Interviewer: The target is a DUF1854 domain-containing protein from a Poribacteria bacterium: MRDWQRQGMTKPIDLKSIRLFYHPDGKPRLIIKDDRCYLSVKAVFSAPLSHPNVYISLIDDKGQEICMITSLDDLDEVTGEVIQKELSKRYLSAIIHKIDEVRSEFGVSYWNVQTDRGWREFVVEENPNQFIWLSERRVLILDVDGNRFEIPDYTQLDADSAKMMVHLT

The starting minibinder is: QFEELASASFFSAEQMQKIMSSLMEQLDEEGYDESDADAAARVLARNFGEEFGSPEAIFDFLDVFLELLR

Here is the predicted structure of the unmutated complex.
């Protein structure tokens, strides 16, 4: 028995000890070896103040963080696949590969873009929280309706698109 | 109530009553409420892991058990 168990405190969770799997299909279940289990979990992106990238957090049904995924290499294959599926279901986004126009008016911006899902027009509040930088080059944009648009690498956009992106962030 | 749980888990009514009694006793002894699914799953895995045979069966049991507590 490890000392932390005798003290009644929850130990830091070793990512090698977690198993996340679907049972039945679409219902994620979490087991932490020799510790506990969770009947349902959510995978979310979290953005800690000290990091340039977003982390993945597993959240219980009370909204409390179970653990932060600090390395995908520590996870078994099934666990990693479930996390990817849950993130994809939660964060559906269109991939922007060209920005045709951005117009600003009275606290919002109007975007016309070409995406992997076709041409899109959307409105973004002029609020820094509507732009989630996943890395120095990768950004998620949240429109007023809750739709998500992603630029995987803004330096790969054409010059006019990249200029518009830098000006508006 | 017990028939529904027994059907979902392939236990006899007698086996189910034993599991339920032991689960409730252990949860009380450790200071957990019977609706604490995490604690219940841990007790079931620890004390009845062989009877259930798999983590999936424990989750099947718990899904029905917690629904009946509602």
């Amino acid at each position: 028995m490890r000392d932390w168990q005798r003290q009644g405190m929850t130990k830091p969770i070793d990512l090698k000890s977690i198993r996340l799997f679907y049972h039945p299909d679409g219902k994620p279940r979490l087991i932490i070896k020799d510790d506990r289990c969770y009947l349902s979990v959510k995978a979310v992106f979290s953005a800690p103040l000290s990091h340039p990238n977003v982390y993945i957090s597993l959240i219980d049904d009370k909204g409390q963080e179970i653990c932060m995924i600090t390395s995908l290499d520590d996870l078994d294959e099934v666990t990693g696949e479930v996390i990817q599926k849950e993130l994809s279901k939660r964060y559906l986004s269109a991939i922007i590969h060209k920005i045709d126009e951005v117009r600003s008016e009275f606290g919002v911006s109007y975007w016309n873009v070409q995406t992997d899902r076709g041409w899109r027009e959307f409105v973004v509040e002029e609020n820094p929280n509507q732009f989630i930088w996943l890395s120095e080059r990768r950004v998620l944009i949240l429109d007023v309706d809750g739709n998500r648009f992603e630029i995987p690498d803004y330096t790969q956009l054409d010059a006019d698109s990249a200029k518009m992106m830098v000006h508006l962030t | 109530q017990f028939e529904e749980l027994a059907s979902a888990s392939f236990f006899s009514a007698e086996q189910m009553q034993k599991i339920m009694s032991s689960l409730m006793e252990q949860l009380d002894e450790e200071g957990y409420d019977e609706s604490d699914a995490d604690a219940a799953a841990r007790v079931l895995a620890r004390n009845f892991g062989e009877e259930f045979g798999s983590p999936e069966a424990i989750f099947d049991f718990l899904d029905v058990f917690l629904e009946l507590l509602r």

What is the site like?

Designer: It is mostly strands, where the target's hydrophobic Phe21, Ile31 and Cys37 lie among Arg19, His23, Arg29 and Arg36. Loops add Leu39, Asp60, Asp61 and Lys62. All structures and binding changes here are computed, not measured. The starting binder has no reliable placement.

Interviewer: Does the binder replacement p.Ala45Met make binding tighter or looser?

Designer: Tighter, the prediction says. The binder now settles into place, with Met45, in its third helix, against the target's Cys37. The longer nonpolar side chain probably supplies an anchor. This becomes the template, the best design so far.

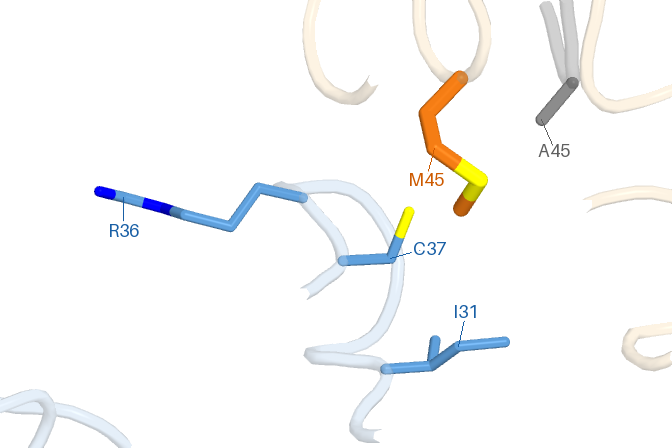
p.Ala45Met near the target's Ile31, Arg36 and Cys37, with the old side chain gray, the new one orange and target residues blue. Dashes in these pictures mark polar contacts in a single prediction; the text follows the consensus of the predictions, so the two can differ.

Interviewer: Could p.Leu69Asn cost the binder some grip?

Designer: Yes, the modelled grip loosens, and the placement becomes uncertain. Leu69, in the fourth helix, has no lasting target contact, so the interface offers no explanation. Asparagine may destabilize the helix.

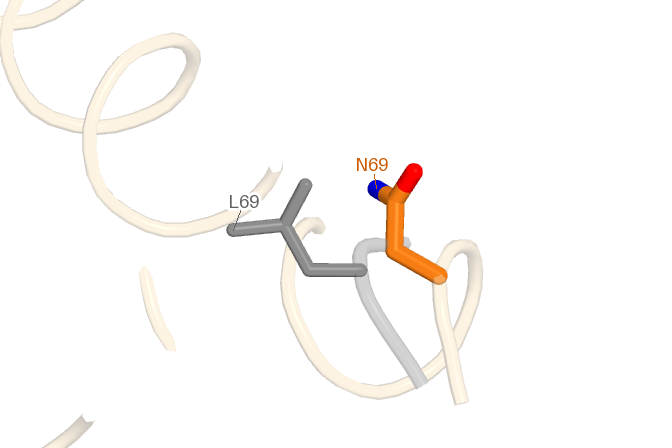
p.Leu69Asn, with no target residue close enough to show.

Interviewer: Should a variant with p.Ala41Gly and p.Phe59Tyr keep, gain or lose binding?

Designer: It is predicted to lose a great deal, and no dependable pose remains. Ala41 only grazes the target's Cys37, whereas Phe59 nestles among the target's Phe21, Arg29, Ile31, Cys37 and Leu39. A hydroxyl might fit poorly there, though the two replacements aren't separated.

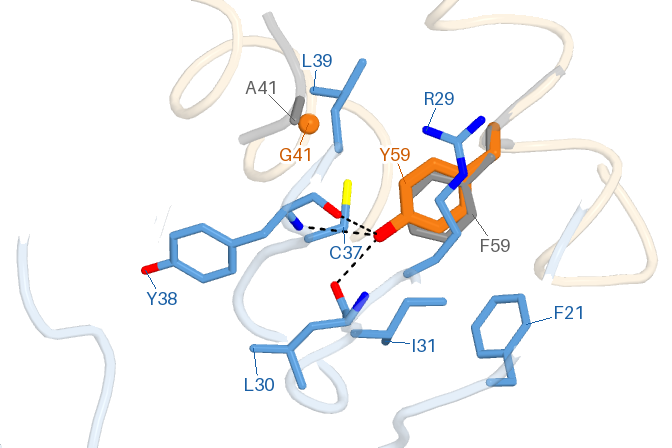
p.Ala41Gly and p.Phe59Tyr, with target residues including Phe21, Ile31, Cys37 and Leu39.

Interviewer: Do p.Asp38Gln and p.Asp63Tyr enhance binding?

Designer: No, they sharply reduce computed binding and leave the placement unresolved. In the template, Asp38 forms a salt bridge with the target's Lys62, and Asp63 with its Arg29. Both charges go at once, so neither replacement can be blamed alone.

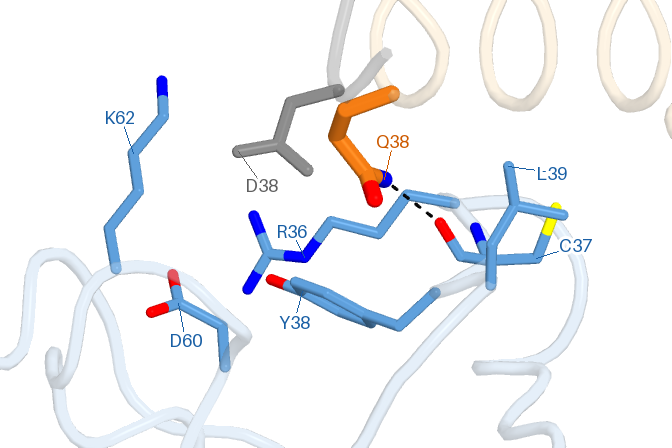
p.Asp38Gln, with target residues including Tyr38, Asp60 and Lys62.

Interviewer: Does p.Pro55Asp make a better or worse binder?

Designer: A better one, as modelled, and the new template. In the fourth helix, aspartate keeps proline's contacts with the target's Phe21 and Ile31 and adds a salt bridge to its Arg19. The binder's Glu56 also pairs with that arginine, so complementary charge is the likely benefit.

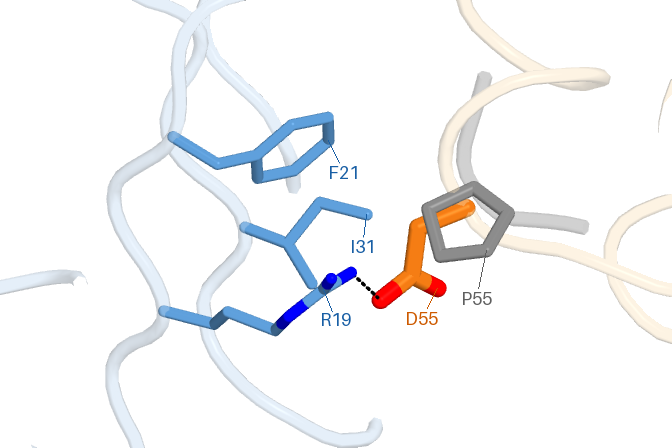
p.Pro55Asp beside the target's Arg19, Phe21 and Ile31.

Interviewer: Is binding tighter or looser with p.Ala41Gly and p.Asp60Glu?

Designer: Neither; it is predicted to be about equal, so the template stands. Glu60 hydrogen-bonds to the target's His23 just as aspartate does, and Gly41 still brushes its Cys37. The binder's Asp38 trades its salt bridge for contact with the target's Tyr38, while the binder's Arg42 meets the target's Arg36.

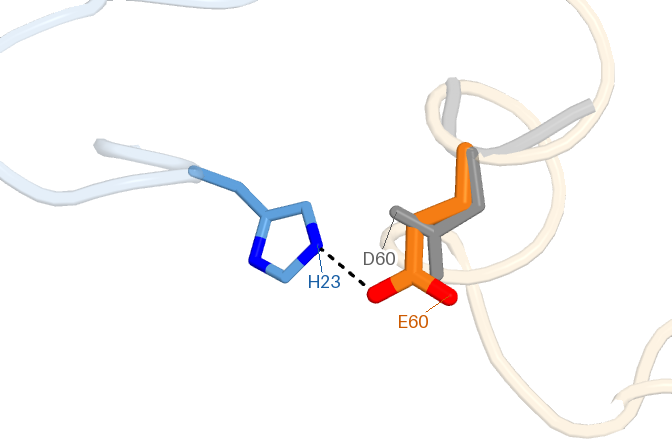
p.Asp60Glu beside the target's His23.

Interviewer: Could p.Asp38Asn with p.Ala41Gly loosen the grip?

Designer: No, the computed grip tightens, and both enter the template. Asp38 pairs with the target's Lys62 but sits near its like-charged Asp61. Neutral Asn38 instead hydrogen-bonds to the target's Asp60 and Asp61 and rests on its Tyr38, while the binder's Asp36 takes over Lys62. Gly41 lightly touches the target's Arg36 and Cys37. Relieved repulsion is plausible, though glycine may contribute.

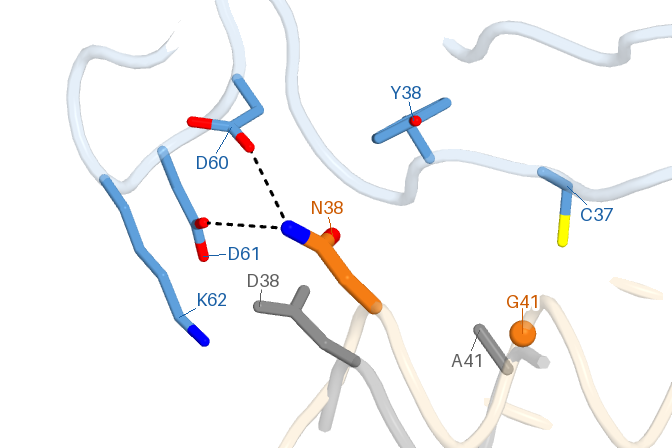
p.Asp38Asn and p.Ala41Gly, with target residues including Tyr38, Asp60, Asp61 and Lys62.

Interviewer: Is p.Ser54Thr expected to keep, gain or lose binding?

Designer: It is expected to keep it. Neither side chain at this loop position consistently reaches the target. The template is unchanged.

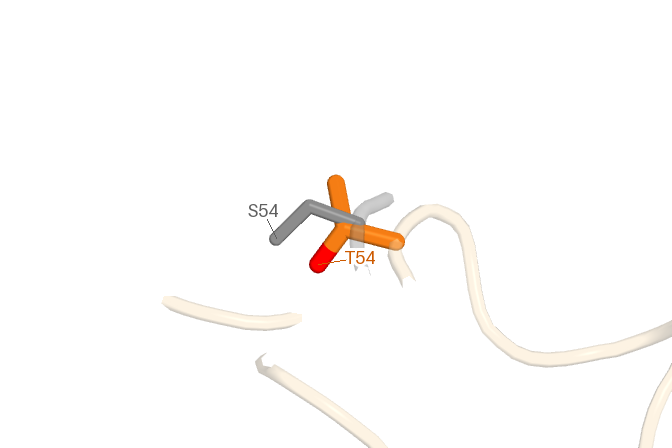
p.Ser54Thr, with no target residue in range.

Interviewer: Do p.Asp55Leu and p.Glu56Pro enhance binding?

Designer: No, predicted binding falls steeply. Leu55 still lies against the target's Phe21 and Ile31 but cannot form the Arg19 salt bridge. Pro56 keeps the target's His23 but loses its Phe21, and may disturb the helix. The binder's Asn38 also loses its hydrogen bond to the target's Asp61.

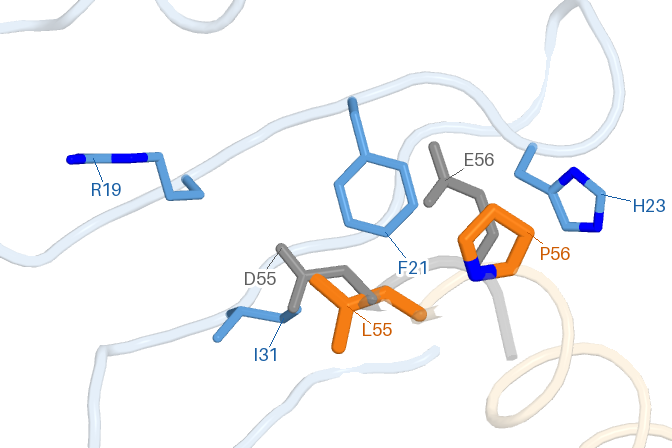
p.Asp55Leu and p.Glu56Pro by the target's Arg19, Phe21, His23 and Ile31.

Interviewer: Does p.Met45Asn give a better or worse binder?

Designer: A worse one, by prediction. Methionine lies against the target's Arg36 and Cys37. Asparagine shifts to its Ile31 and Asp34 and hydrogen-bonds to the backbone of its Ile32, Asp34 and Arg36. The binder's Asp55 even gains a salt bridge with the target's Lys33. These polar contacts apparently cannot replace the nonpolar packing.

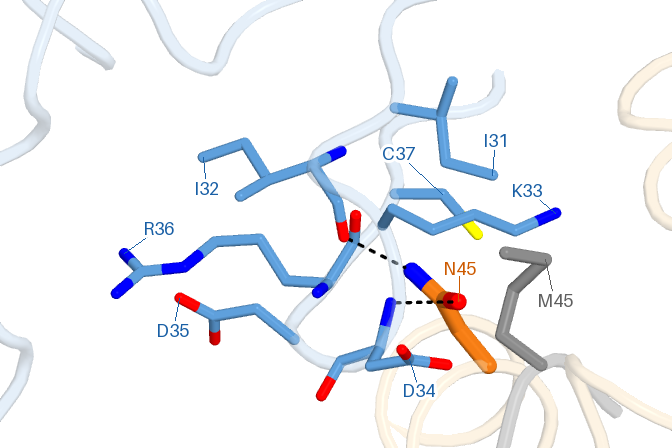
p.Met45Asn beside the target's stretch from Ile31 to Cys37.

Interviewer: Do p.Asp55Tyr and p.Glu56Thr tighten or loosen binding?

Designer: They loosen it in the model. Both positions keep their packing, on the target's Phe21, Ile31 and His23, but the bridge to its Arg19 disappears, as does the binder's Asn38 bond to the target's Asp61. This again suggests that charge matters here.

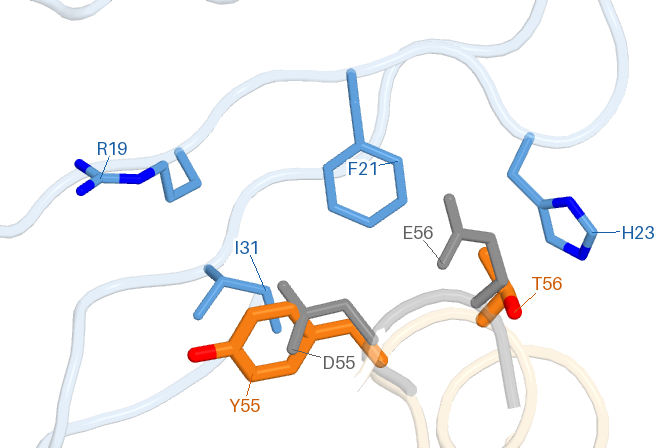
p.Asp55Tyr and p.Glu56Thr by the target's Arg19, Phe21, His23 and Ile31.

Interviewer: Could p.Ile19Lys cost some grip?

Designer: No, the predicted grip tightens, and the template takes it. Neither residue at this second-helix position holds the target, so the effect seems indirect. The binder's Arg46 gains a salt bridge and a backbone hydrogen bond with the target's Asp35, despite nearing its positive Arg36. The binder's Ala37 eases off the target's Leu39, and the bond from Asn38 to the target's Asp61 goes, so that bond looks dispensable.

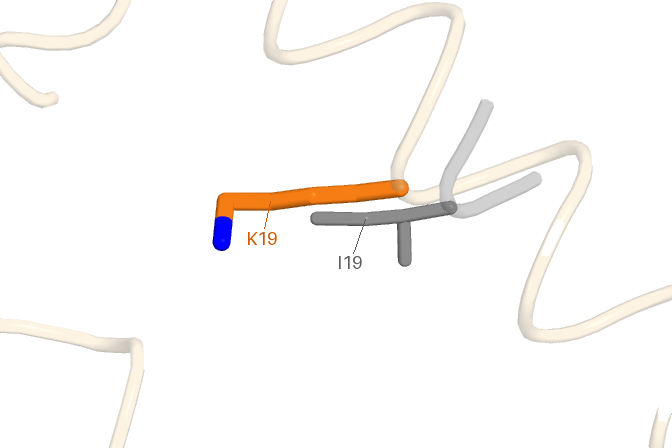
p.Ile19Lys, with no target residue near enough to draw.

Interviewer: Should p.Glu34Ala with p.Gly49Ser keep, gain or lose binding?

Designer: They are expected to gain, and both join the template. Position 34 is in a loop and 49 in the third helix. Neither has a steady target contact before or after, so contacts don't explain the gain.

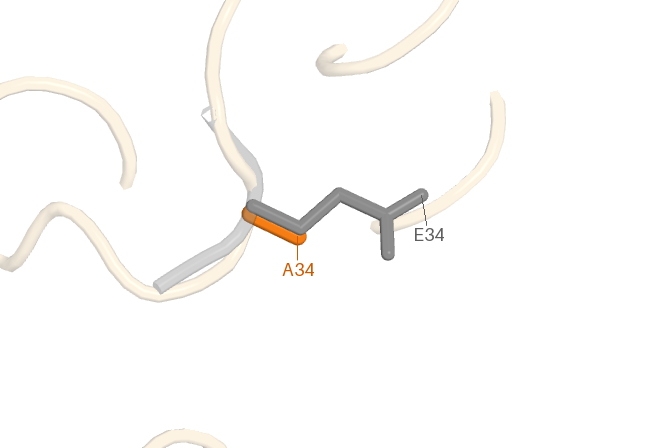
p.Glu34Ala, with no target residue in range.

Interviewer: Does p.Ala37Ser enhance binding?

Designer: No, computed binding is essentially unaltered, and the template stays. Alanine skims the target's Leu39, and serine adds only a glancing contact with its Asp61.

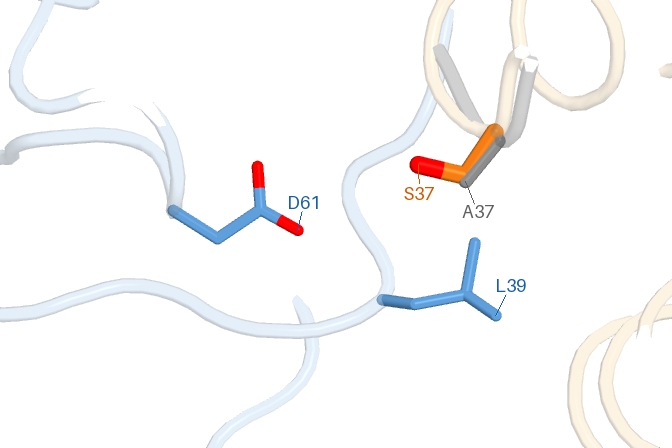
p.Ala37Ser near the target's Leu39 and Asp61.

Interviewer: Is the p.Asp55Glu variant a better or worse binder?

Designer: Neither; it is predicted to be comparable, so aspartate stays. Glutamate preserves the salt bridge to the target's Arg19 and the packing on its Phe21 and Ile31. Charge seems to matter more than length.

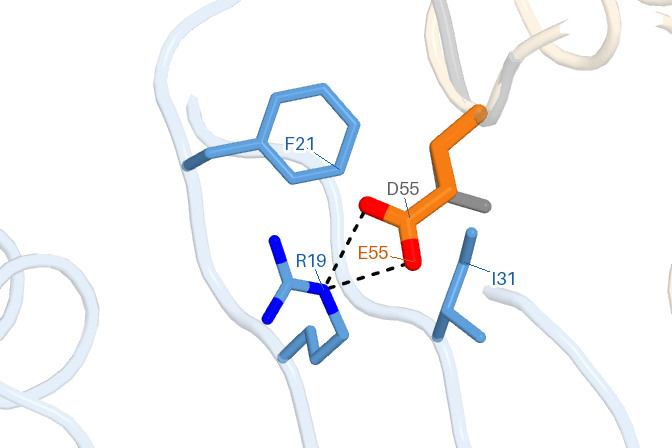
p.Asp55Glu beside the target's Arg19, Phe21 and Ile31.

Interviewer: Is binding tighter or looser with p.Ser7Lys and p.Ala37Ser?

Designer: About the same in the model, so neither is kept. Position 7, in the first helix, makes no lasting target contact either way, and Ser37 again just brushes the target's Leu39 and Asp61.

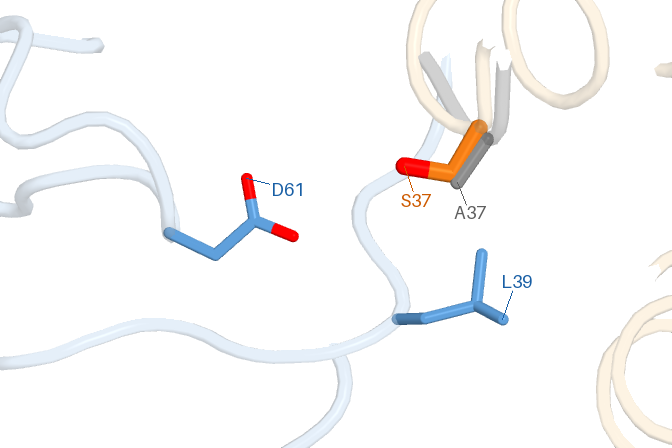
p.Ala37Ser with the target's Leu39 and Asp61.

Interviewer: Which design is best overall?

Designer: The template carrying p.Ile19Lys, p.Glu34Ala, p.Asp38Asn, p.Ala41Gly, p.Ala45Met, p.Gly49Ser and p.Pro55Asp. It has a confidently modelled interface and is predicted to bind far better than the start: QFEELASASFFSAEQMQKKMSSLMEQLDEEGYDASDANAAGRVLMRNFSEEFGSDEAIFDFLDVFLELLR

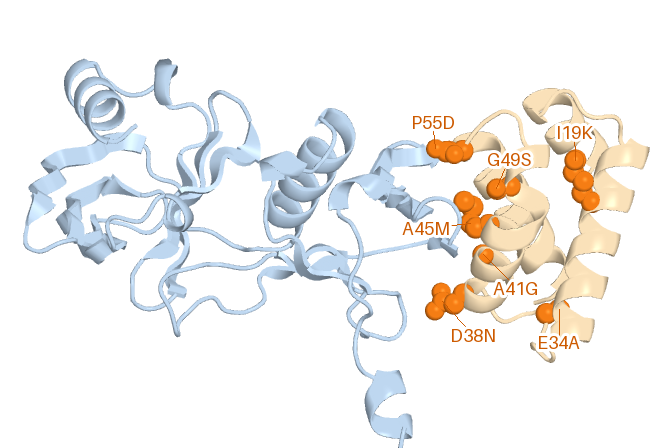
The final complex, with the target pale blue, the binder pale orange and side chains that differ from the start as orange spheres.

Interviewer: What does this target want from a binder?

Designer: The predictions favor a nonpolar center on the third and fourth helices: Met45 against the target's Arg36 and Cys37, Phe59 among its Phe21, Ile31 and Cys37, and Leu62 and Leu66 on its Leu39.

Around that, they favor either acid at binder position 55 for the target's Arg19, Glu56 and Asp60 by its His23, Asp63 for its Arg29, and Arg46 for its Asp35. Neutral Asn38, with Gly41, suits the area around the target's Tyr38.

They disfavor asparagine at binder positions 45 and 69, and replacing both acids at 55 and 56. Tyrosine at 59 or 63 is suspect too, although each appears only alongside another replacement.